The target is an acylphosphatase from Candidatus Marinimicrobia, a member of a family of small enzymes that hydrolyse acyl phosphates. The site combines two helices, an adjoining loop and the edge of a strand. The binder is a 125-residue nanobody, and both chains are numbered sequentially, without an antibody numbering scheme.

Target sequence: MKINVKMTVQGVVQGVGFRYFAMRKAAMFQVFGFVQNLDNGDVYIEAEGEEGLVNDFVREIQIGPMFGTVTDVIKNRSEKLVGYHRFEVRF

Starting nanobody: QVQLVESGGGSVQAGGSLRLSCAASGTTSNIIELGWFRQAPGKEREGVAALDKSDGYTYYADSVKGRFTVSLDNAKNTVYLQMNSLKPEDTALYYCAALVVRRTSSGRRVAVLYWGQGTQVTVSA

Backbone model:
């Protein structure tokens, strides 16, 4: 079953390689969507793919890269798909 | 638990090189990243270089990119920092760090940083 998860990632998450971290983990779990920095210092992610693999991706996002600190992830799970076919870094 | 022991610090003149080592021991199977931070007097501790053990990806602070190289000897659980073209601004206490994933009593995965004792690097003009 495929799902879509929208995430707002809070903490020390910009300027720490978070977007490339997300792209690498998305490739690992065959997750599609995008990642972008928000003006308030948060990182926003949409992730879509097989439920088990998307859940694994979310767990990696909750950890984050060593130079960053993830303090919270606000998640919205849906079974309604957008239909992404690649994972992008958006600016 | 994870124990980290740094070595290789010292004094050099600007333009010189040093190689730091950090041996990780204890429960090392849960380490997902190994890397280096530094703290100069009166400044906050900052990330320098790190290596993601899952895919071997390395990344660096902008101030050291092209001059420093982080590497890992998996057999020895030892992370290295090769520091070339050193500048006085690189003077700091350098800490080895390990990012370790563990589970809480509720089963949630959490990440914890373990730190070494630090090794001093001093670069004179």
């Amino acid at each position: 079953m495929k799902i879509n998860v929208k995430m707002t990632v809070q903490g020390v998450v910009q300027g720490v390689g978070f977007r490339y971290f997300a792209m690498r983990k998305a490739a690992m779990f065959q997750v599609f969507g995008f990642v972008q920095n928000l003006d308030n210092g948060d990182v926003y992610i949409e992730a879509e793919g097989e439920e088990g693999l998307v859940n694994d991706f979310v767990r990696e996002i909750q950890i984050g890269p060593m130079f960053g600190t993830v303090t919270d992830v606000i998640k919205n799970r849906s079974e309604k798909l957008v239909g992404y076919h690649r994972f992008e870094v958006r600016f | 638990q994870v124990q980290l022991v740094e070595s290789g610090g010292g004094s050099v003149q600007a333009g010189g090189s040093l190689r730091l080592s950090c041996a990780a021991s204890g429960t090392t199977s849960n380490i997902i990243e190994l890397g280096w931070f530094r703290q100069a007097p009166g400044k906050e501790r900052e990330g320098v270089a790190a290596l993601d053990k899952s895919d071997g990806y390395t990344y660096y602070a902008d101030s050291v990119k092209g001059r420093f190289t982080v590497s890992l000897d998996n057999a020895k659980n030892t992370v290295y920092l090769q520091m070339n073209s050193l500048k006085p601004e690189d003077t700091a206490l350098y800490y080895c760090a390990a990012l370790v994933v563990r589970r809480t009593s509720s089963g949630r995965r959490v990440a914890v940083l373990y730190w070494g004792q630090g090794t001093q690097v001093t670069v004179s003009a």

At the outset, the target's loop residues M66 and F67 lie against the binder's F37 and A50, while the binder's E33 and Y59 hydrogen-bond to the M66 backbone. In CDR2, D52, D55 and Y57 face the target's basic helix at R24 and K25, and CDR3 reaches the target's R59 and I63. All structures, gains and losses described here are computational estimates, not measurements. Each step mutates the baseline, the best design up to that point.

The binder with E33→T and Y57→D is predicted to underperform the baseline by a wide margin. No reliable pose emerges. Threonine may be too short to reach the target's M66 backbone, and aspartate gives up the ring that lay against the target's R24, but the two effects cannot be separated.

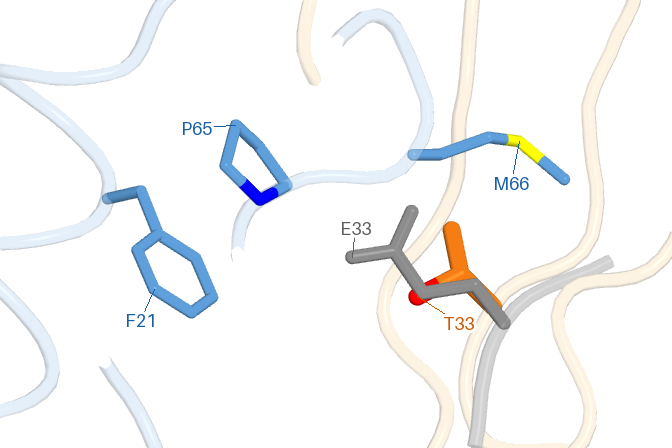
E33→T beside the target's F21, P65 and M66, with the old side chain gray, the new one orange and target residues blue. The close-ups each come from a single predicted structure, whose polar contacts are dashed; some don't hold up in repeat predictions, and the text doesn't count them.

Y57→Q: a much worse binder, by prediction. Again the complex cannot be placed with confidence. Since this mutation stands alone, it suggests that the tyrosine ring supports the target's R24 in a way a flexible amide cannot.

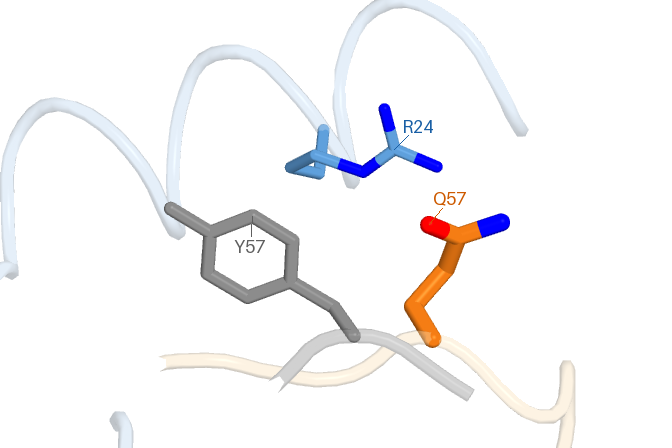
Y57→Q beside the target's R24.

L99→S with R109→V probably leaves the binder holding the modelled target more tightly, and the pair becomes part of the baseline. The binder's R109 sat near the target's R59, a like charge, whereas valine packs against both R59 and I63. S99 only grazes the target's M66, and the binder's V101 leaves I63. Relief of repulsion is a plausible explanation, although neither mutation is tested alone.

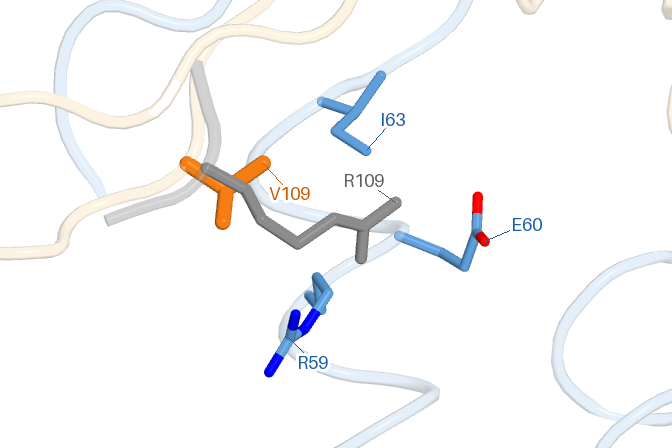
R109→V with the target's R59, E60 and I63.

Applied to the baseline, Y57→W is predicted to disfavor binding. Tryptophan rests on the target's R24 as tyrosine did, so the contacts do not explain the loss. Aromatic character alone appears insufficient.

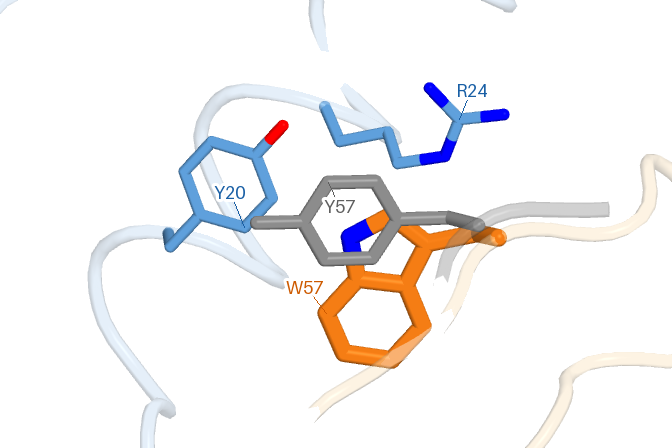
Y57→W near the target's Y20 and R24.

G35→H on this target: a probable and severe impairment in the calculation. The binder's glycine lies just at the edge of the target's M66, and the variant has no dependable pose. An imidazole ring may fill space that the methionine needs.

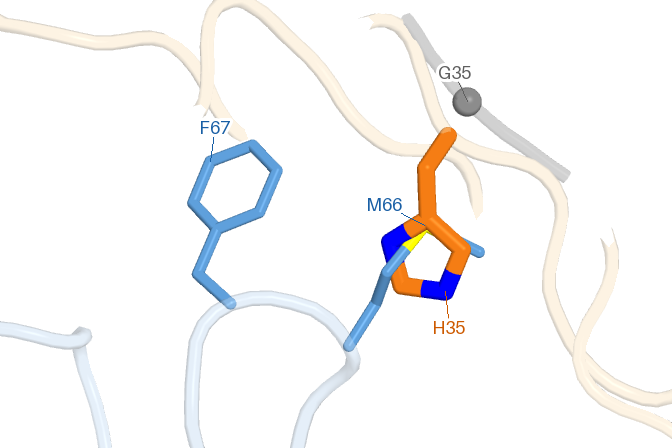
G35→H, laid onto the baseline's pose, with the target's M66 and F67.

The binder with Y57→Q and V109→L is expected to fall far short of the baseline. Q57 still meets the target's R24, but L109 keeps only R59 and loses I63. The binder's Y59 trades its hydrogen bond to the target's M66 for contact with G17. Because Y57→Q has already fared badly alone, the leucine's share is uncertain.

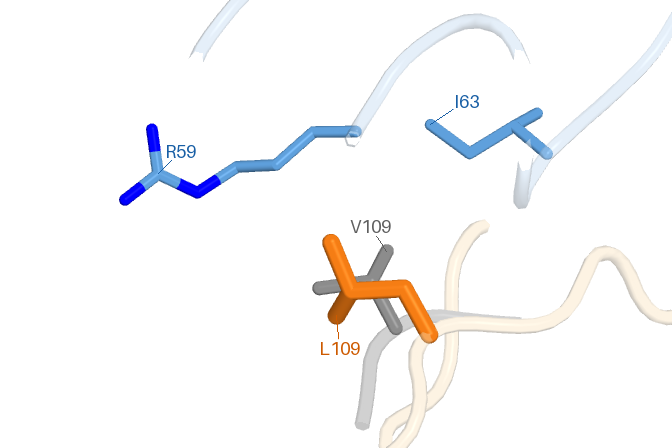
V109→L with the target's R59 and I63.

S54→T with A98→K: a worse binder in the model. Threonine preserves the hydrogen bond to the target's K25, and lysine, like alanine, hardly reaches M66. The binder's D55 gains contact with the target's M28 while its A97 loses M66, small shifts that implicate neither mutation clearly.

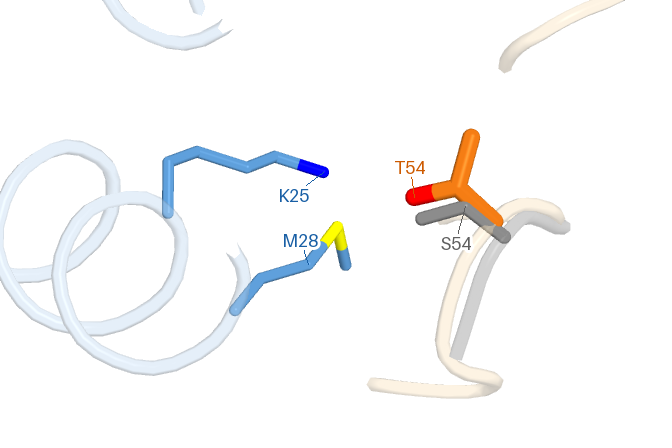
S54→T beside the target's K25 and M28.

D55→I probably leaves the binder with a far weaker computed hold on the target. Aspartate formed a salt bridge with the target's R24, whereas isoleucine merely brushes R24 and M28. A charge pair is thus lost with almost no packing in return.

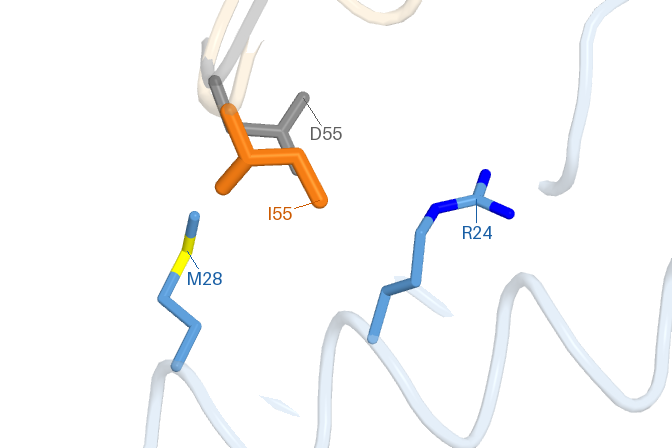
D55→I with the target's R24 and M28.

Applied to the baseline, A97→Y strongly disfavors predicted binding. The alanine methyl packed against the target's M66, and with tyrosine no convincing pose is found. As at binder position 35, a ring seems to crowd the methionine's recess.

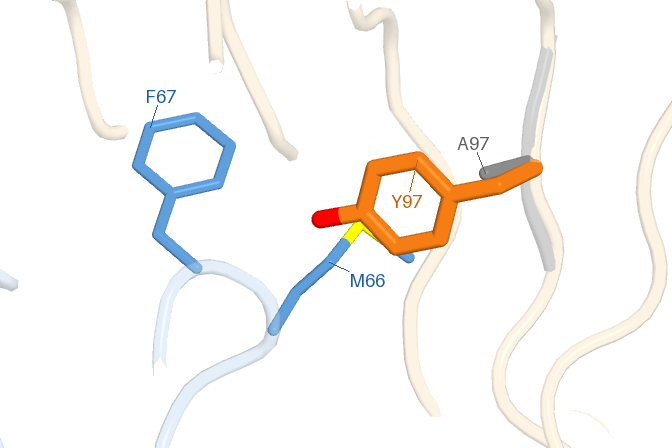
A97→Y, laid onto the baseline's pose, with the target's M66 and F67.

D55→Q with Y57→K on this target: a large expected impairment. The model settles on no trustworthy arrangement. Both residues faced the target's R24, and together the mutations remove its acidic and aromatic partners and bring in a positive charge that may repel it.

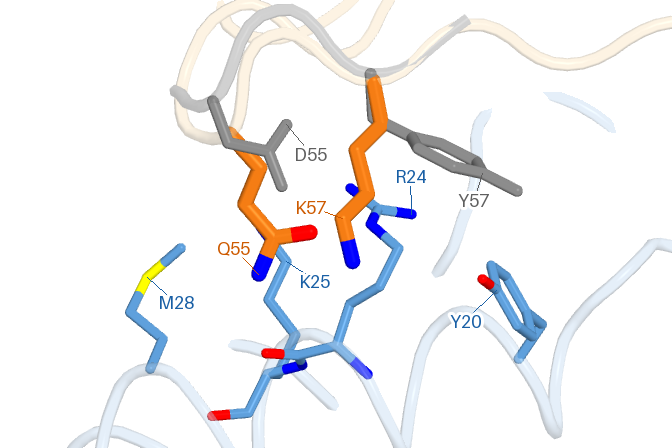
D55→Q and Y57→K, laid onto the baseline's pose, with the target's Y20, R24, K25 and M28.

The binder with A111→R is predicted to outbind the baseline, and the mutation is carried forward. Alanine scarcely reached the target's I63. Arginine packs against it and hydrogen-bonds to the backbone of the target's P65 and G68. The binder's V101 also regains I63, although V109 loses R59. Arginine probably suits this spot because its long stem covers a hydrophobic side chain while its tip reaches the loop's carbonyls.

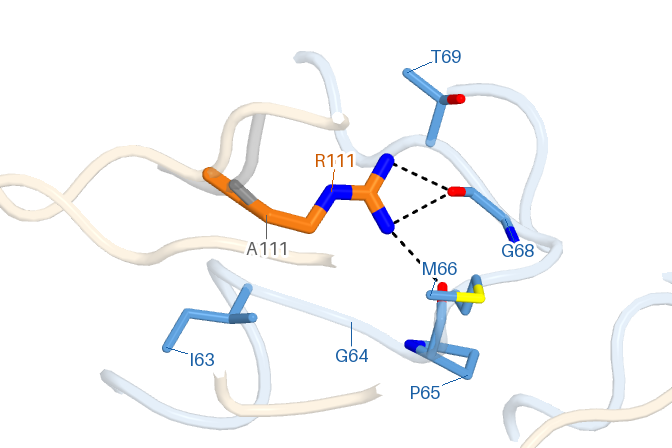
A111→R with the target's I63, G64, P65, M66, G68 and T69.

G35→D with V101→I: a far worse binder, as computed. No pose is reliable. Aspartate would put a charge beside the target's hydrophobic M66, and isoleucine enlarges a side chain already packed on the target's I63. The former seems the likelier cause, but it is not isolated.

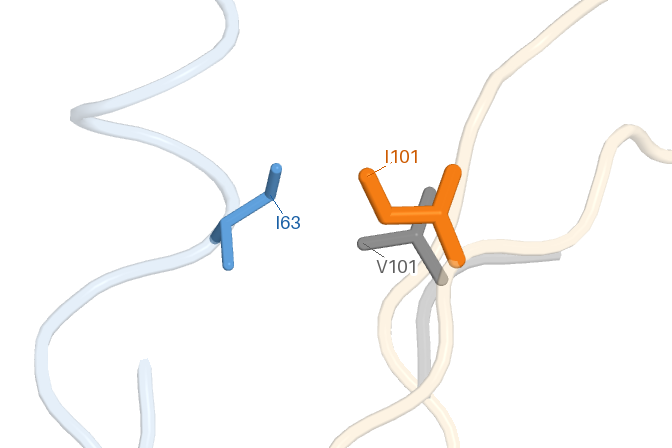
V101→I, laid onto the baseline's pose, beside the target's I63.

In the model, D55→Y probably leaves the binder attached much less tightly. Tyrosine packs on the target's M28 but forfeits the salt bridge to R24. The binder also loses the links from D52 to R24, from S54 to K25 and from Y59 to the M66 backbone. New packing by the binder's Y59 and R111 apparently cannot replace this polar network.

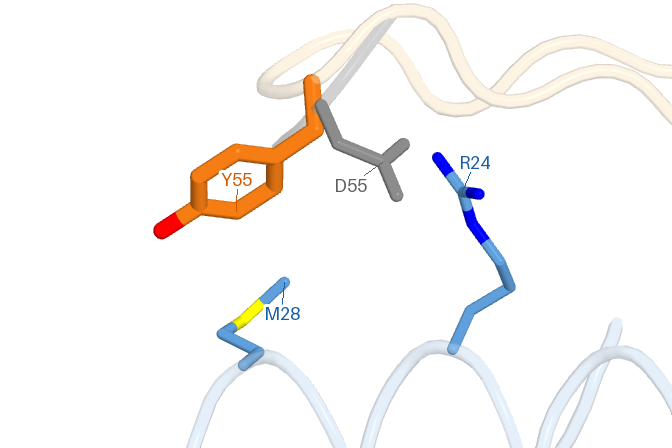
D55→Y with the target's R24 and M28.

Applied to the present baseline, Y57→Q disfavors computed binding. Glutamine keeps contact with the target's R24, but the binder's Y59 moves its hydrogen bond from the target's M66 backbone to that of G17. The penalty is milder than on the starting design, yet Y57 again looks preferable, perhaps partly because it helps position Y59.

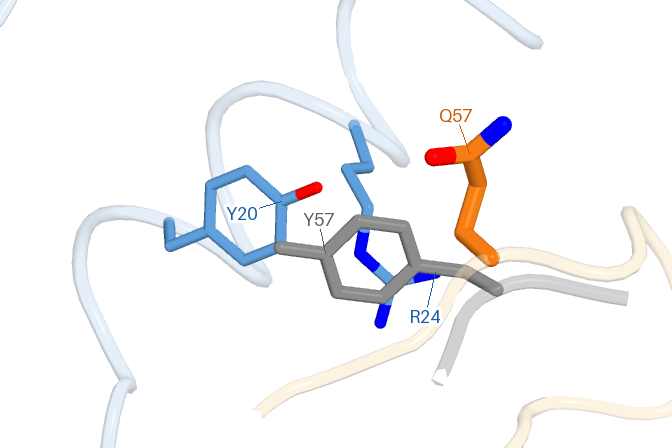
Y57→Q near the target's Y20 and R24.

A97→I on this target: a probable heavy loss of modelled affinity. Isoleucine still packs on the target's M66, but the binder's L113 loses that contact, and R111 exchanges its bond to the target's G68 for one to G64. Although the binder's R108 and V109 gain contacts, the result fits the earlier inference that position 97 has little room.

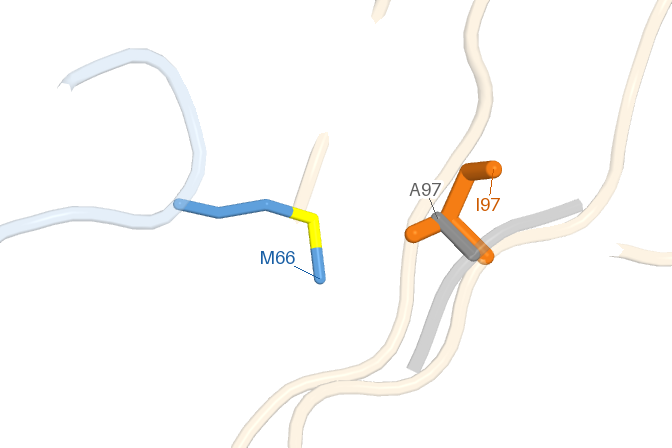
A97→I beside the target's M66.

The binder with L113→N is expected to outbind the baseline, and replaces it. Asparagine makes only marginal contact with the target's M66, where leucine packed, and the binder's A97 also draws away. R111 loses its bonds to the target's P65 and G68. Meanwhile the binder's R108 and V109 meet the target's Q62, and R108 hydrogen-bonds to the T71 backbone. The benefit may therefore come from CDR3 settling differently.

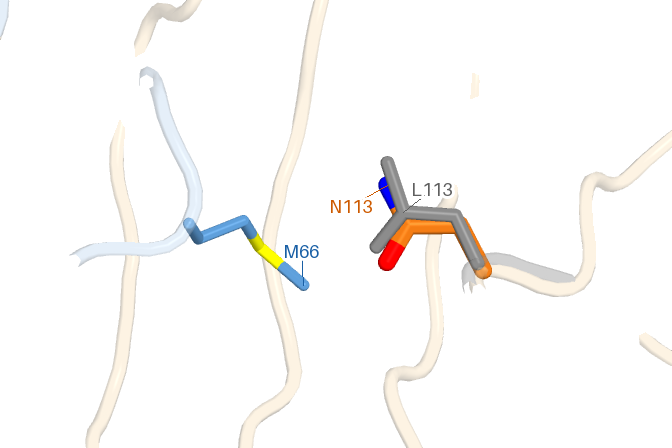
L113→N beside the target's M66.

G35→D with Y59→R: a much poorer predicted binder. The variant yields no credible pose. The binder's Y59 had packed on the target's P65 and F67 and bonded to the M66 backbone, a dual role that arginine may not reproduce. Aspartate at position 35 could equally be responsible.

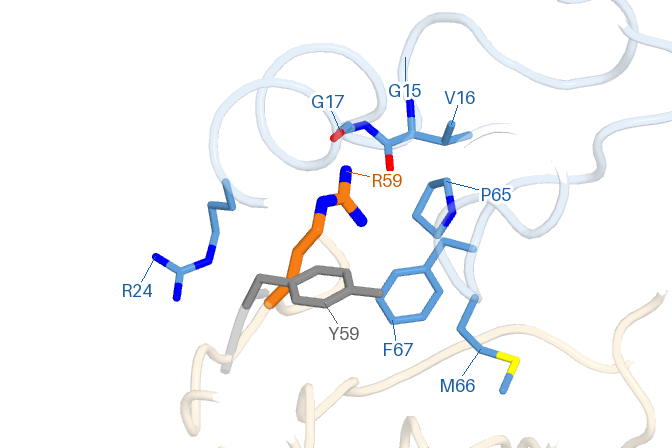
Y59→R, laid onto the baseline's pose, with the target's G15, V16, G17, R24, P65, M66 and F67.

A50→L with D55→W probably leaves the binder far weaker in the model. Leucine retains alanine's contacts with the target's M66 and F67, while tryptophan keeps M28 but has no salt bridge to R24. The binder's D52 also loses R24, and Y59 its bond to M66. This resembles D55→Y, so the leucine cannot be judged separately.

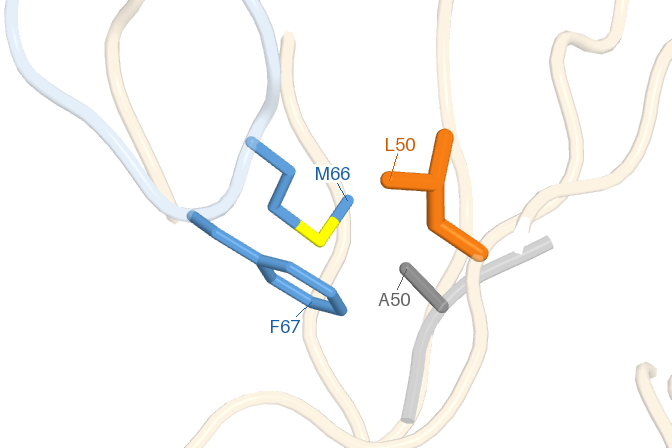
A50→L with the target's M66 and F67.

Applied to the baseline, D52→N with S99→T is predicted to disfavor binding sharply. Aspartate bridged to the target's R24 and K25, whereas asparagine only skims K25. Threonine, like serine, stays at the margin of the target's M66, and the binder's R108 and V109 lose their contacts around Q62. The lost charge is the more evident explanation, though it is not tested alone.

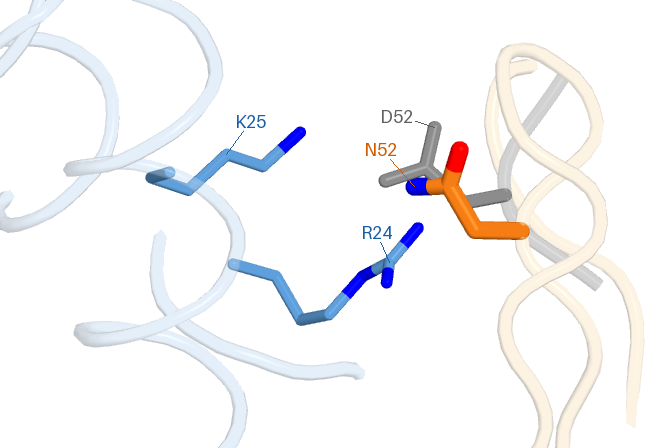
D52→N with the target's R24 and K25.

The best design overall carries L99→S, R109→V, A111→R and L113→N, all in CDR3. It is predicted to bind far better than the starting nanobody, with a confidently modelled interface.

Final sequence: QVQLVESGGGSVQAGGSLRLSCAASGTTSNIIELGWFRQAPGKEREGVAALDKSDGYTYYADSVKGRFTVSLDNAKNTVYLQMNSLKPEDTALYYCAASVVRRTSSGRVVRVNYWGQGTQVTVSA

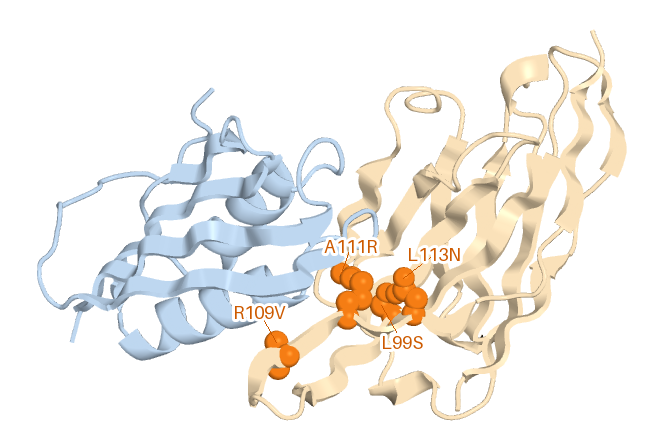
The whole final complex, with the target pale blue, the binder pale orange and side chains that differ from the start as orange spheres.

Against this target, the predictions favor complementing three patches. The basic helix at R24 and K25 calls for aspartates at binder positions 52 and 55, with tyrosine at 57 lying along R24. Every variant that gives up one of these fares worse, even when it offers hydrophobic packing on the target's M28.

The target's M66 and F67 favor a hydrophobic recess formed by the binder's F37 and A50, with E33 and Y59 bonding to the loop backbone. Binder positions 35 and 97 are best kept small, while 99 and 113 accept serine and asparagine, so more hydrophobic contact with M66 is not necessarily better.

Around the target's Q62 and I63, the predictions favor valines at binder positions 101 and 109, and arginines at 108 and 111 that combine packing with backbone hydrogen bonds. Positive charge facing the target's R59 is probably best avoided, although the binder's R103 remains near it. The clearest things to avoid are bulk beside the target's M66 and loss of the acidic partners of R24.